The target is the tRNA threonylcarbamoyladenosine biosynthesis protein TsaE from the Bacteroidota/Chlorobiota group.

Target sequence: MSGKVLNILNNKLVTNSEDETTQLGAEFSQIFLKAGNVVALYGDLGSGKTRFVKGICKGLGFLENVTSPSFTIVNEYATKSVKIFHFDFYRVSSASEIVDIGFDDYIYDEGICVIEWADRVRDLLPPGRYDIYFRLGDSDTCREIEITKINCDSI

Starting binder sequence: MSDLEALREARDILREALEKGEDPPVRAVYDPDDPSRVVALVVESDDEPLVVVSVDEDIRRALASAENYDEIDEDVLRALIAALEREIAELEAQ

The two are predicted to dock like this:
Amino acid sequence: MSGKVLNILNNKLVTNSEDETTQLGAEFSQIFLKAGNVVALYGDLGSGKTRFVKGICKGLGFLENVTSPSFTIVNEYATKSVKIFHFDFYRVSSASEIVDIGFDDYIYDEGICVIEWADRVRDLLPPGRYDIYFRLGDSDTCREIEITKINCDSI
Amino acid sequence: MSDLEALREARDILREALEKGEDPPVRAVYDPDDPSRVVALVVESDDEPLVVVSVDEDIRRALASAENYDEIDEDVLRALIAALEREIAELEAQ
Repeated sequence: MSGKVLNILNNKLVTNSEDETTQLGAEFSQIFLKAGNVVALYGDLGSGKTRFVKGICKGLGFLENVTSPSFTIVNEYATKSVKIFHFDFYRVSSASEIVDIGFDDYIYDEGICVIEWADRVRDLLPPGRYDIYFRLGDSDTCREIEITKINCDSI
Repeated sequence: MSDLEALREARDILREALEKGEDPPVRAVYDPDDPSRVVALVVESDDEPLVVVSVDEDIRRALASAENYDEIDEDVLRALIAALEREIAELEAQ
């Protein structure tokens, strides 16, 4: 069998299980993520965002339990090389709440920010980031995931 | 940059490294559940990913024969170049 070139960015990627979604997150983080990067996640409940975040963390070397911080807004995970700031803005209703937690301090830190429900803070996101959209697919276990790198130059 | 342009650039980068005997700008992606298992190789340009190549049987055999399994030796580099050339040829035929 010949080698296959993987095109992860700017394509509709399909997963057919939670394990596949986790694996995709791990591959994405190993290939693309560096200290200081921001990842914005968009999609409804059950669309795979948190499973993908578990994958991101796993790919960066964090093997402990990852759950969405819906009430605490932010969890911090530490690996040997990088901090991961995991946000969930599901319950947030105003931009002032985001400013009050010091969101800018996290965004411009050398850690990696992974943000669930990023549409709630779209106006506050940095121009350089990854946008990832999650949709339910054709079956109960199927998810459609699109990963786009947003660069300052493209705005 | 089109997929074909990225593939050609990656091929040229690796061919130059092979010709000069330099370390190629390639790093491994590992199975997070089995860190000894390489699942893909990333060809970089200017410290950014340019193309990602899944490990096929030819690449896997070259990796298995290396003294250091996380080192990109000449056999792995040649297998990687061959995989890029096949993908380029497939796209050119479209």

Every structure and every effect on binding described here is a computed prediction, not a measurement.

Q: Is the binder with Y30F+D56N predicted to bind the target better or worse than the starting design?

A: Far worse, with no reliable pose, so the starting design stays. The binder's Y30, on strand 1, hydrogen-bonds through its backbone to target Q30, while its loop residue D56 rests against target S2 and G3 and bonds to the G3 backbone. The substitutions remove only a hydroxyl and a charge, and we cannot tell which matters.

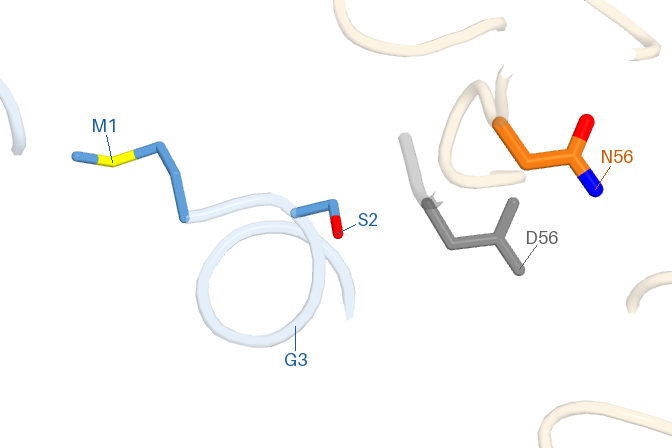
D56N beside target M1, S2 and G3, with the old side chain gray, the new one orange and target residues blue. Each close-up shows one of several predicted models, with close polar atoms joined by dashes; only those that persist from model to model count as bonds in the text.

Q: Does R27F+S54I leave the predicted affinity intact?

A: Yes, it is about the same, and the pair is not kept. On strand 1, F27 still touches target I31 but cannot make arginine's hydrogen bonds to the Q30 and I31 backbone. On strand 3, I54 keeps the backbone pairing with target K4, trading serine's side-chain bond for contact with target L6. Added nonpolar packing may offset the lost bonds.

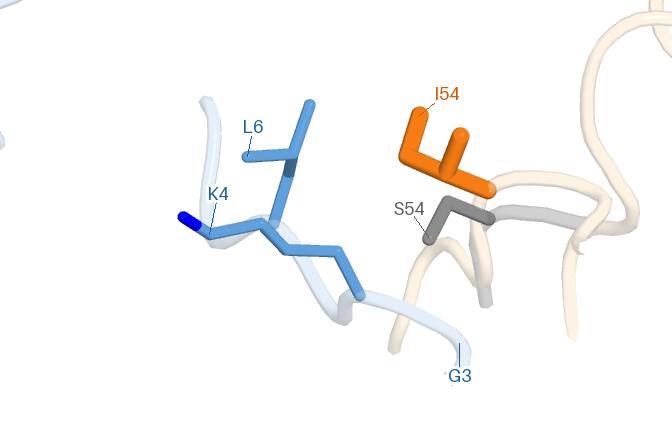
S54I with target G3, K4 and L6.

Q: Suppose we can only afford variants predicted to improve binding. Does D3E+D31N qualify?

A: It qualifies; predicted binding goes up, and this becomes the best design so far. In helix 1, D3 only grazes target N7, whereas E3, one carbon longer, hydrogen-bonds to it. The loop residue N31 gains a faint contact with target Q23, and binder V29, V53 and D56 also add contacts. The bond to N7 is a plausible contributor, though the two substitutions are not tested separately.

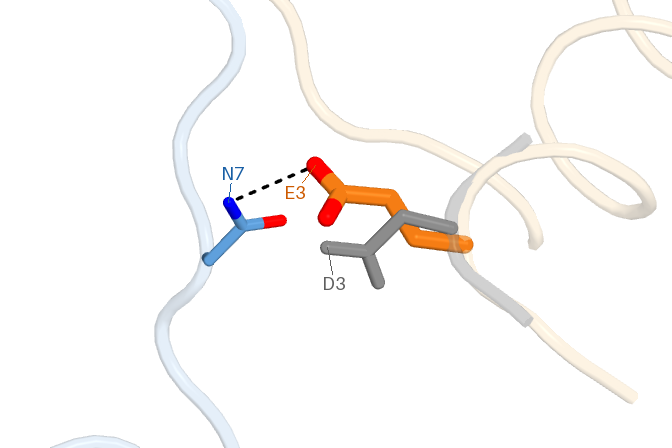
D3E with target N7.

Q: Is E48W+V51I bad news for predicted binding?

A: Yes, it suffers badly, and the pair is dropped. The binder's E48, on strand 3, forms a salt bridge with target K34. Tryptophan has no charge to offer and finds no lasting contact, while nearby position 51 makes none as either valine or isoleucine. The pose shifts, and binder E3, D47 and P49 lose contacts too. The salt bridge may help hold the binder in register.

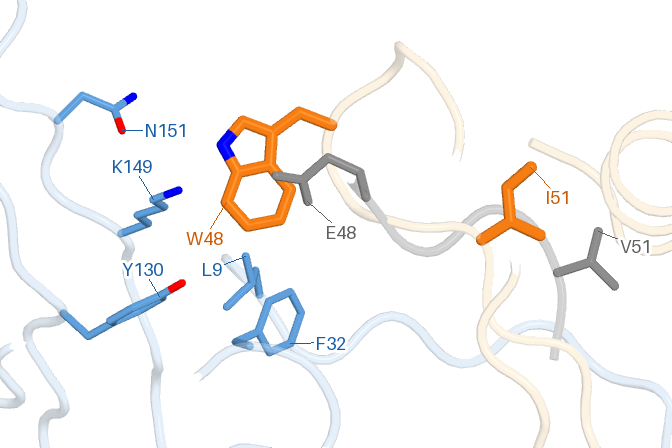
E48W+V51I with target L9, F32, Y130, K149 and N151, the old binder laid onto the new pose.

Q: Should we expect A40I+E48D+D56G to bind better or worse than the best design so far?

A: Far worse; no dependable pose emerges, and we keep none of it. A40, on strand 2, has no steady contact to lose. Aspartate at 48 retains the charge but shortens the reach toward target K34, and glycine at 56 removes the side chain lying against target S2 and G3. Either could be costly, and both positions have already featured in a losing round.

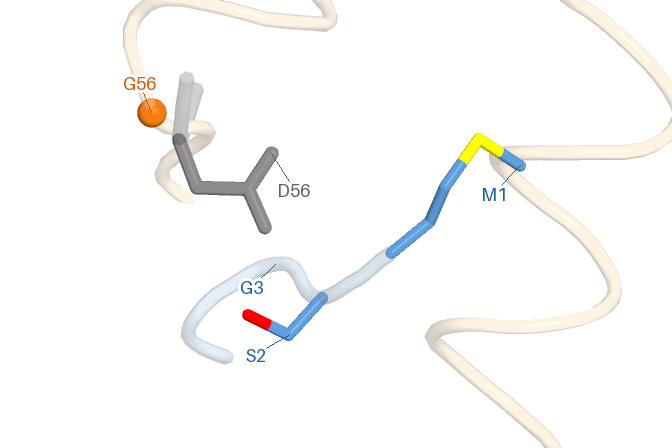
D56G with target M1, S2 and G3, the variant laid onto the earlier design's pose.

Q: Does the modelled affinity survive E3Y+P49E?

A: No, it drops steeply, leaving no credible pose, and the pair is discarded. Tyrosine replaces the binder glutamate that bonds to target N7. At 49, on strand 3, a proline nestled against target I31 and F32 becomes a charged residue. A carboxylate would be poorly accommodated on that greasy patch, but the blame may be shared.

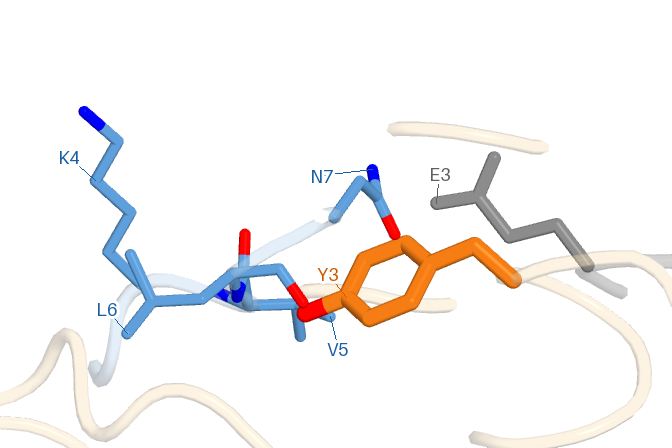
E3Y with target K4, V5, L6 and N7, the variant laid onto the earlier design's pose.

Q: If only a predicted gain earns a place, does A40L+S54A+E87A earn one?

A: It does; predicted binding rises, and all three are carried forward. Leucine reaches from strand 2 to target E27, where alanine made no lasting contact. A54 gives up serine's side-chain bond but keeps the backbone pairing with target K4 and the packing on K4 and L6. In helix 3, A87 still touches target V5, now without a charge beside that nonpolar side chain. A few contacts disappear elsewhere, so a better hydrophobic match seems to outweigh them.

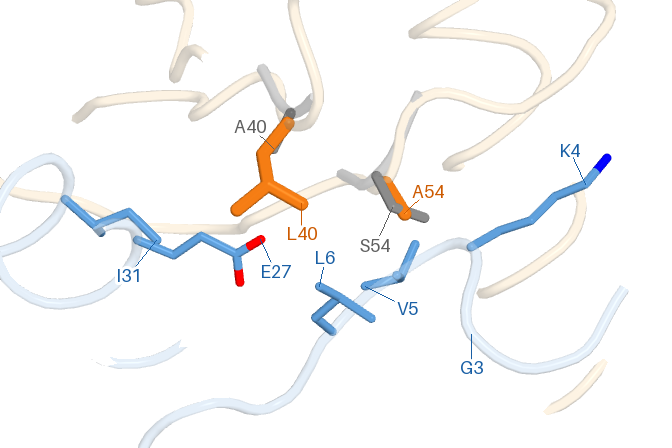
S54A+A40L with target G3, K4, V5, L6, E27 and I31.

Q: Should we worry about what L7Y+A79I does to binding?

A: No, predicted binding improves, giving a new best design so far. Tyrosine in helix 1 keeps leucine's packing on target V5 and adds a hydrogen bond to target N7, which suits a ring tipped with a hydroxyl. In helix 3, I79 reaches target S2, as alanine did not. Binder D56 and R86 also gain bonds to S2. Together, the substitutions appear to enclose the target's N-terminal segment more fully.

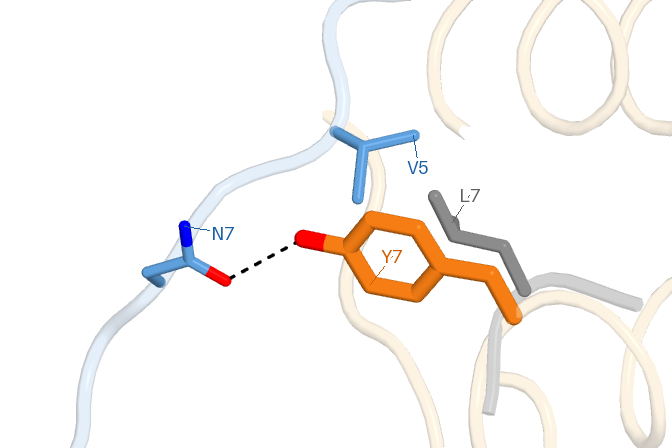
L7Y with target V5 and N7.

Q: Which way does V52F+V53L move predicted binding?

A: Far down, so both valines stay. V52, on strand 3, pairs backbone to backbone with target L6 and packs against L6 and I31. F52 instead touches target V5, while L53 moves from target G3 to pair with K4. The pose shifts, and binder E3 and Y7 both lose their bonds to target N7. The larger side chains probably push the paired strands out of register.

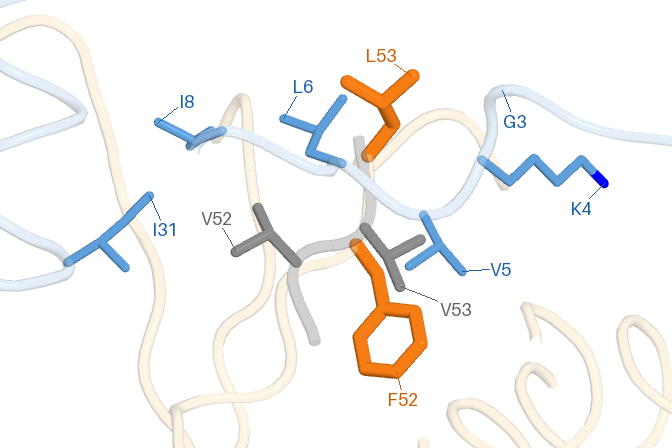
V52F+V53L with target G3, K4, V5, L6, I8 and I31.

Q: Is affinity expected to hold up under R27H+V29P?

A: No, it falls sharply, without a trustworthy pose, and the pair is set aside. Histidine is shorter than the binder arginine that bonds to the backbone of target Q30 and I31. V29 lies against target E27 and Q30, and proline, lacking a backbone NH, tends to disrupt a strand. Since round two tolerates losing R27, proline is the likelier suspect.

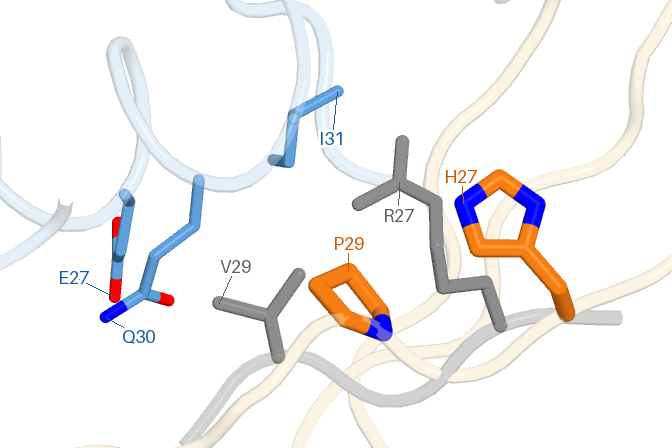
V29P+R27H with target E27, Q30 and I31.

Q: On a budget reserved for predicted improvements, do we buy V29I+D33E+A83P?

A: We don't; predicted binding goes down a long way. I29 touches target Q30 and I31 instead of E27 and Q30. The loop residue E33 preserves the salt bridge to target K58, and P83 still meets target G3. Yet binder D56 loses its bond to target S2, and I79 loses its contact there. Proline may distort helix 3, although the larger residue at 29 could also contribute.

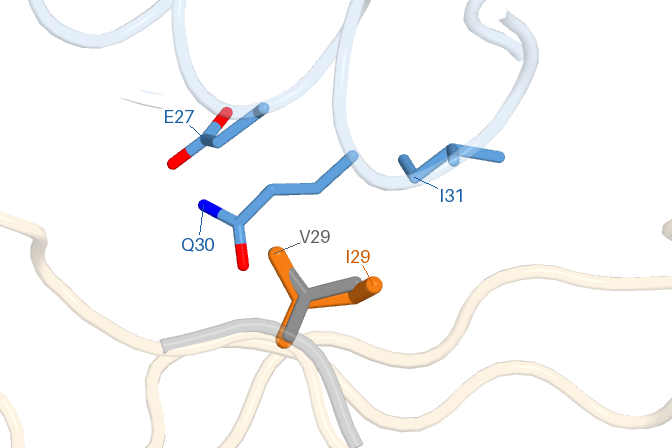
V29I with target E27, Q30 and I31.

Q: Does R27F+N31H+P32L spell trouble for binding?

A: Yes, predicted binding suffers greatly, and none is kept. F27 merely brushes target Q30 and I31. In the loop, H31 packs against target Q23, while L32 exchanges target A26 for T22, keeps K58 and bonds through its backbone to Q23. Elsewhere, binder Y30 loses its bond to target Q30, and E48 its salt bridge to target K149. R27F appears in a neutral round earlier, so the remodelled loop may be the larger problem.

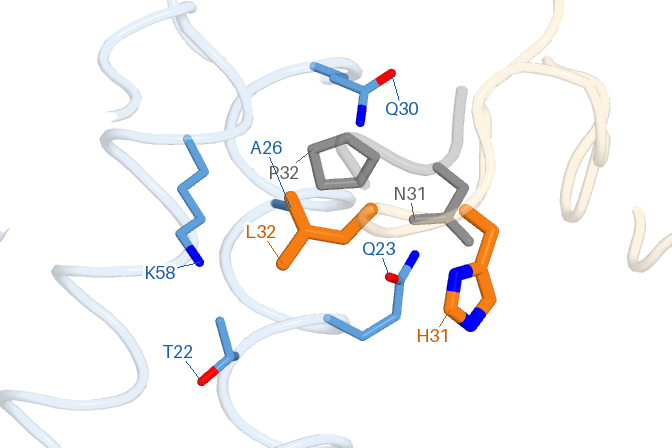
P32L+N31H with target T22, Q23, A26, Q30 and K58.

Q: Would I79T+A87Y be predicted to bind more tightly or more weakly than the best design so far?

A: Much more weakly, so helix 3 stays as it is. T79 no longer reaches target S2. Y87 looks productive, packing against target G3, K4 and V5 and bonding to the G3 and K4 backbone. However, binder Y7, D56 and A83 each lose an interaction. The big ring may win its contacts by disturbing those of its neighbors.

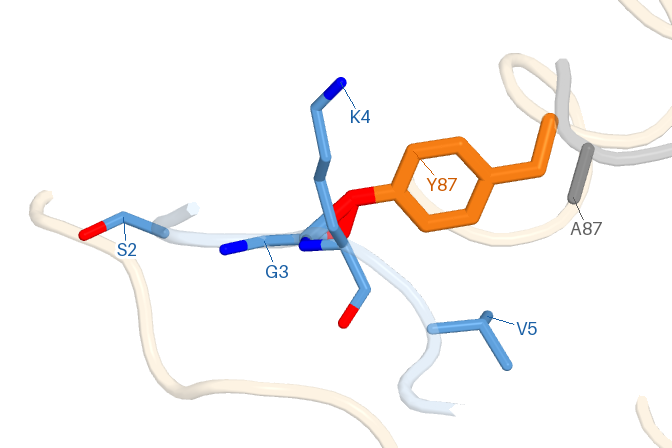
A87Y with target S2, G3, K4 and V5.

Q: Does E3Q+V29L+D56E preserve the computed affinity?

A: No, it drops heavily, and we move on without them. Q3 still bonds to target N7, though binder Y7 stops doing so. L29 shifts from target E27 toward I31, as isoleucine did. E56 touches target M1 and S2 but loses aspartate's hydrogen bonds to S2 and G3. The same charge on a longer arm apparently does not do the same job.

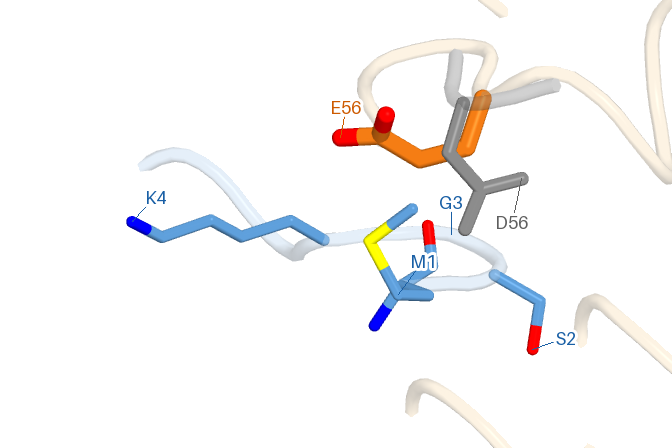
D56E with target M1, S2, G3 and K4.

Q: We are still paying only for predicted gains. Does E3D+Y7F make the cut?

A: It doesn't; predicted binding goes down, though less drastically. D3 manages a hydrogen bond to target N7 this time, so that bond does not strictly need glutamate. F7 keeps the packing on target V5 but has no hydroxyl for N7. Binder L40 and V52 also lose touch with target I31, despite some gains near target G3 and V5. The result is consistent with a useful role for the tyrosine hydroxyl.

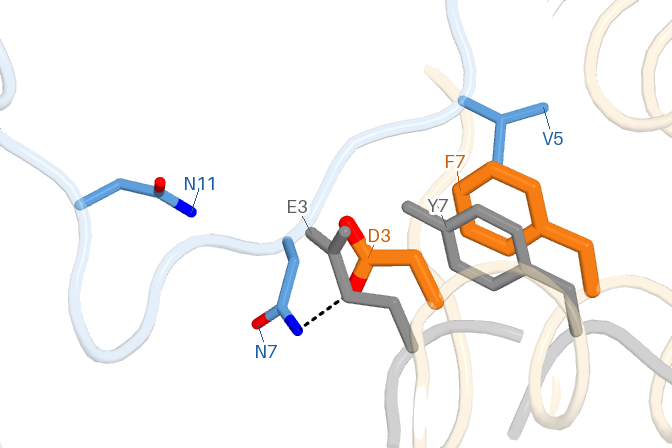
Y7F+E3D with target V5, N7 and N11.

Q: Is Y30A+D58N bad news in the predictions?

A: Yes, very: no convincing pose remains, and the pair is rejected. D58, in helix 2, rests against target S2 and here loses its charge. Binder Y30 bonds to target Q30 through its backbone, which alanine could also do, so the contacts do not explain the collapse. Both replacements of Y30 accompany a lost pose, but each also comes with an aspartate turned to asparagine.

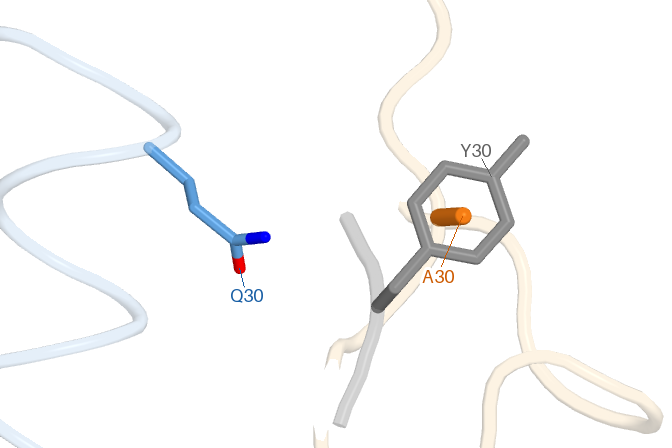
Y30A with target Q30.

Q: Is L40N+V53I expected to strengthen or weaken binding?

A: It is predicted to weaken it greatly, so we keep neither. Binder L40 packs against target E27 and I31, whereas polar asparagine only skims them and L6. I53 touches target G3 just as valine does. Binder V29, P32 and E48 also lose contacts. Giving up hydrophobic packing at 40 is a reasonable explanation, though extra bulk at 53 now figures in two losing rounds.

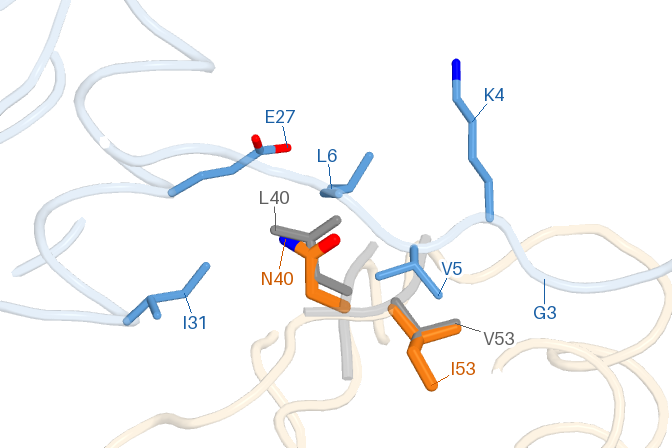
L40N+V53I with target G3, K4, V5, L6, E27 and I31.

Q: Does predicted affinity come through Y7H+D33I+A83F unharmed?

A: No, it plunges, no pose can be trusted, and the variant is dropped. Histidine shortens the binder side chain that spans target V5 and N7. Isoleucine at 33 cannot form the salt bridge with target K58, and phenylalanine puts a large ring where A83 sits against target G3. Any of the three could be responsible.

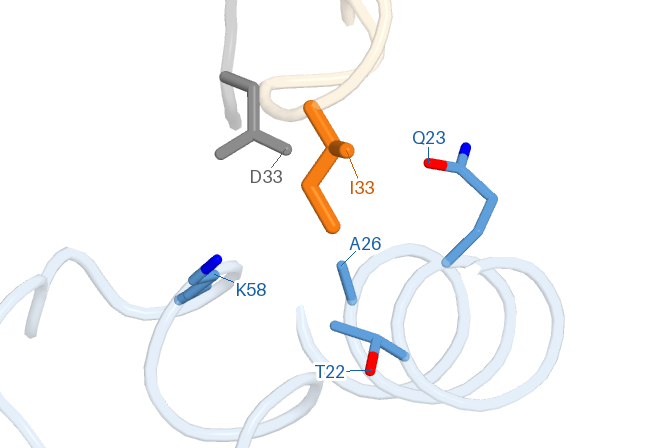
D33I with target T22, Q23, A26 and K58.

The best design overall comes from round eight and carries D3E+L7Y+D31N+A40L+S54A+A79I+E87A. It is predicted to bind far better than the starting design, with a confidently modelled interface.

Final binder sequence: MSELEAYREARDILREALEKGEDPPVRAVYNPDDPSRVVLLVVESDDEPLVVVAVDEDIRRALASAENYDEIDEDVLRILIAALERAIAELEAQ

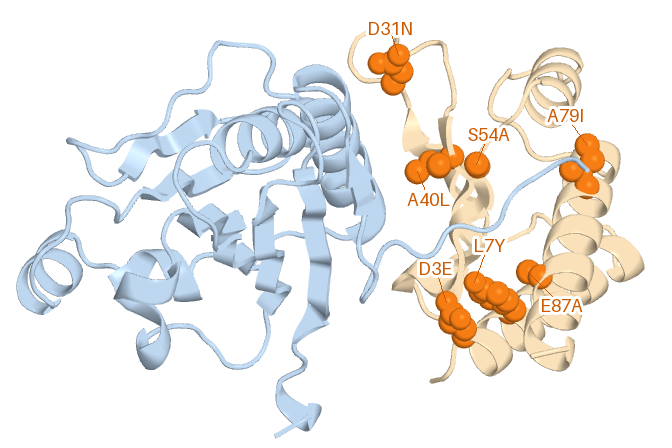
The final complex, with the target pale blue, the binder pale orange and side chains that differ from the start as orange spheres.

So what does this target want? Every round combines substitutions, so preferences at single positions are inferences. The predictions favor a binder that pairs a strand with the target's N-terminal segment, V52 with target L6 and A54 with target K4, keeping valine at 52 and 53. Around that pairing, they favor E3 and Y7 bonding to target N7, aspartate at 56 for target S2 and G3, a hydrophobic I79 at S2, and small residues at 83 and 87 against G3 and V5.

Over target E27 to F32, they favor nonpolar packing from binder V29, L40, V42 and P49, with Y30 and the more dispensable R27 supplying hydrogen bonds. At the edges, they favor P32 against target A26 and K58, with acidic residues facing lysines: binder D33 for target K58, and E48 for target K34 and K149.

They disfavor new prolines in strands or helices, polar or charged residues at 40 and 49, extra bulk at 29, 52, 53, 83 and 87, and even conservative changes at 48 and 56. Added contacts look most helpful when they leave the strand pairing and its surrounding hydrogen bonds in place.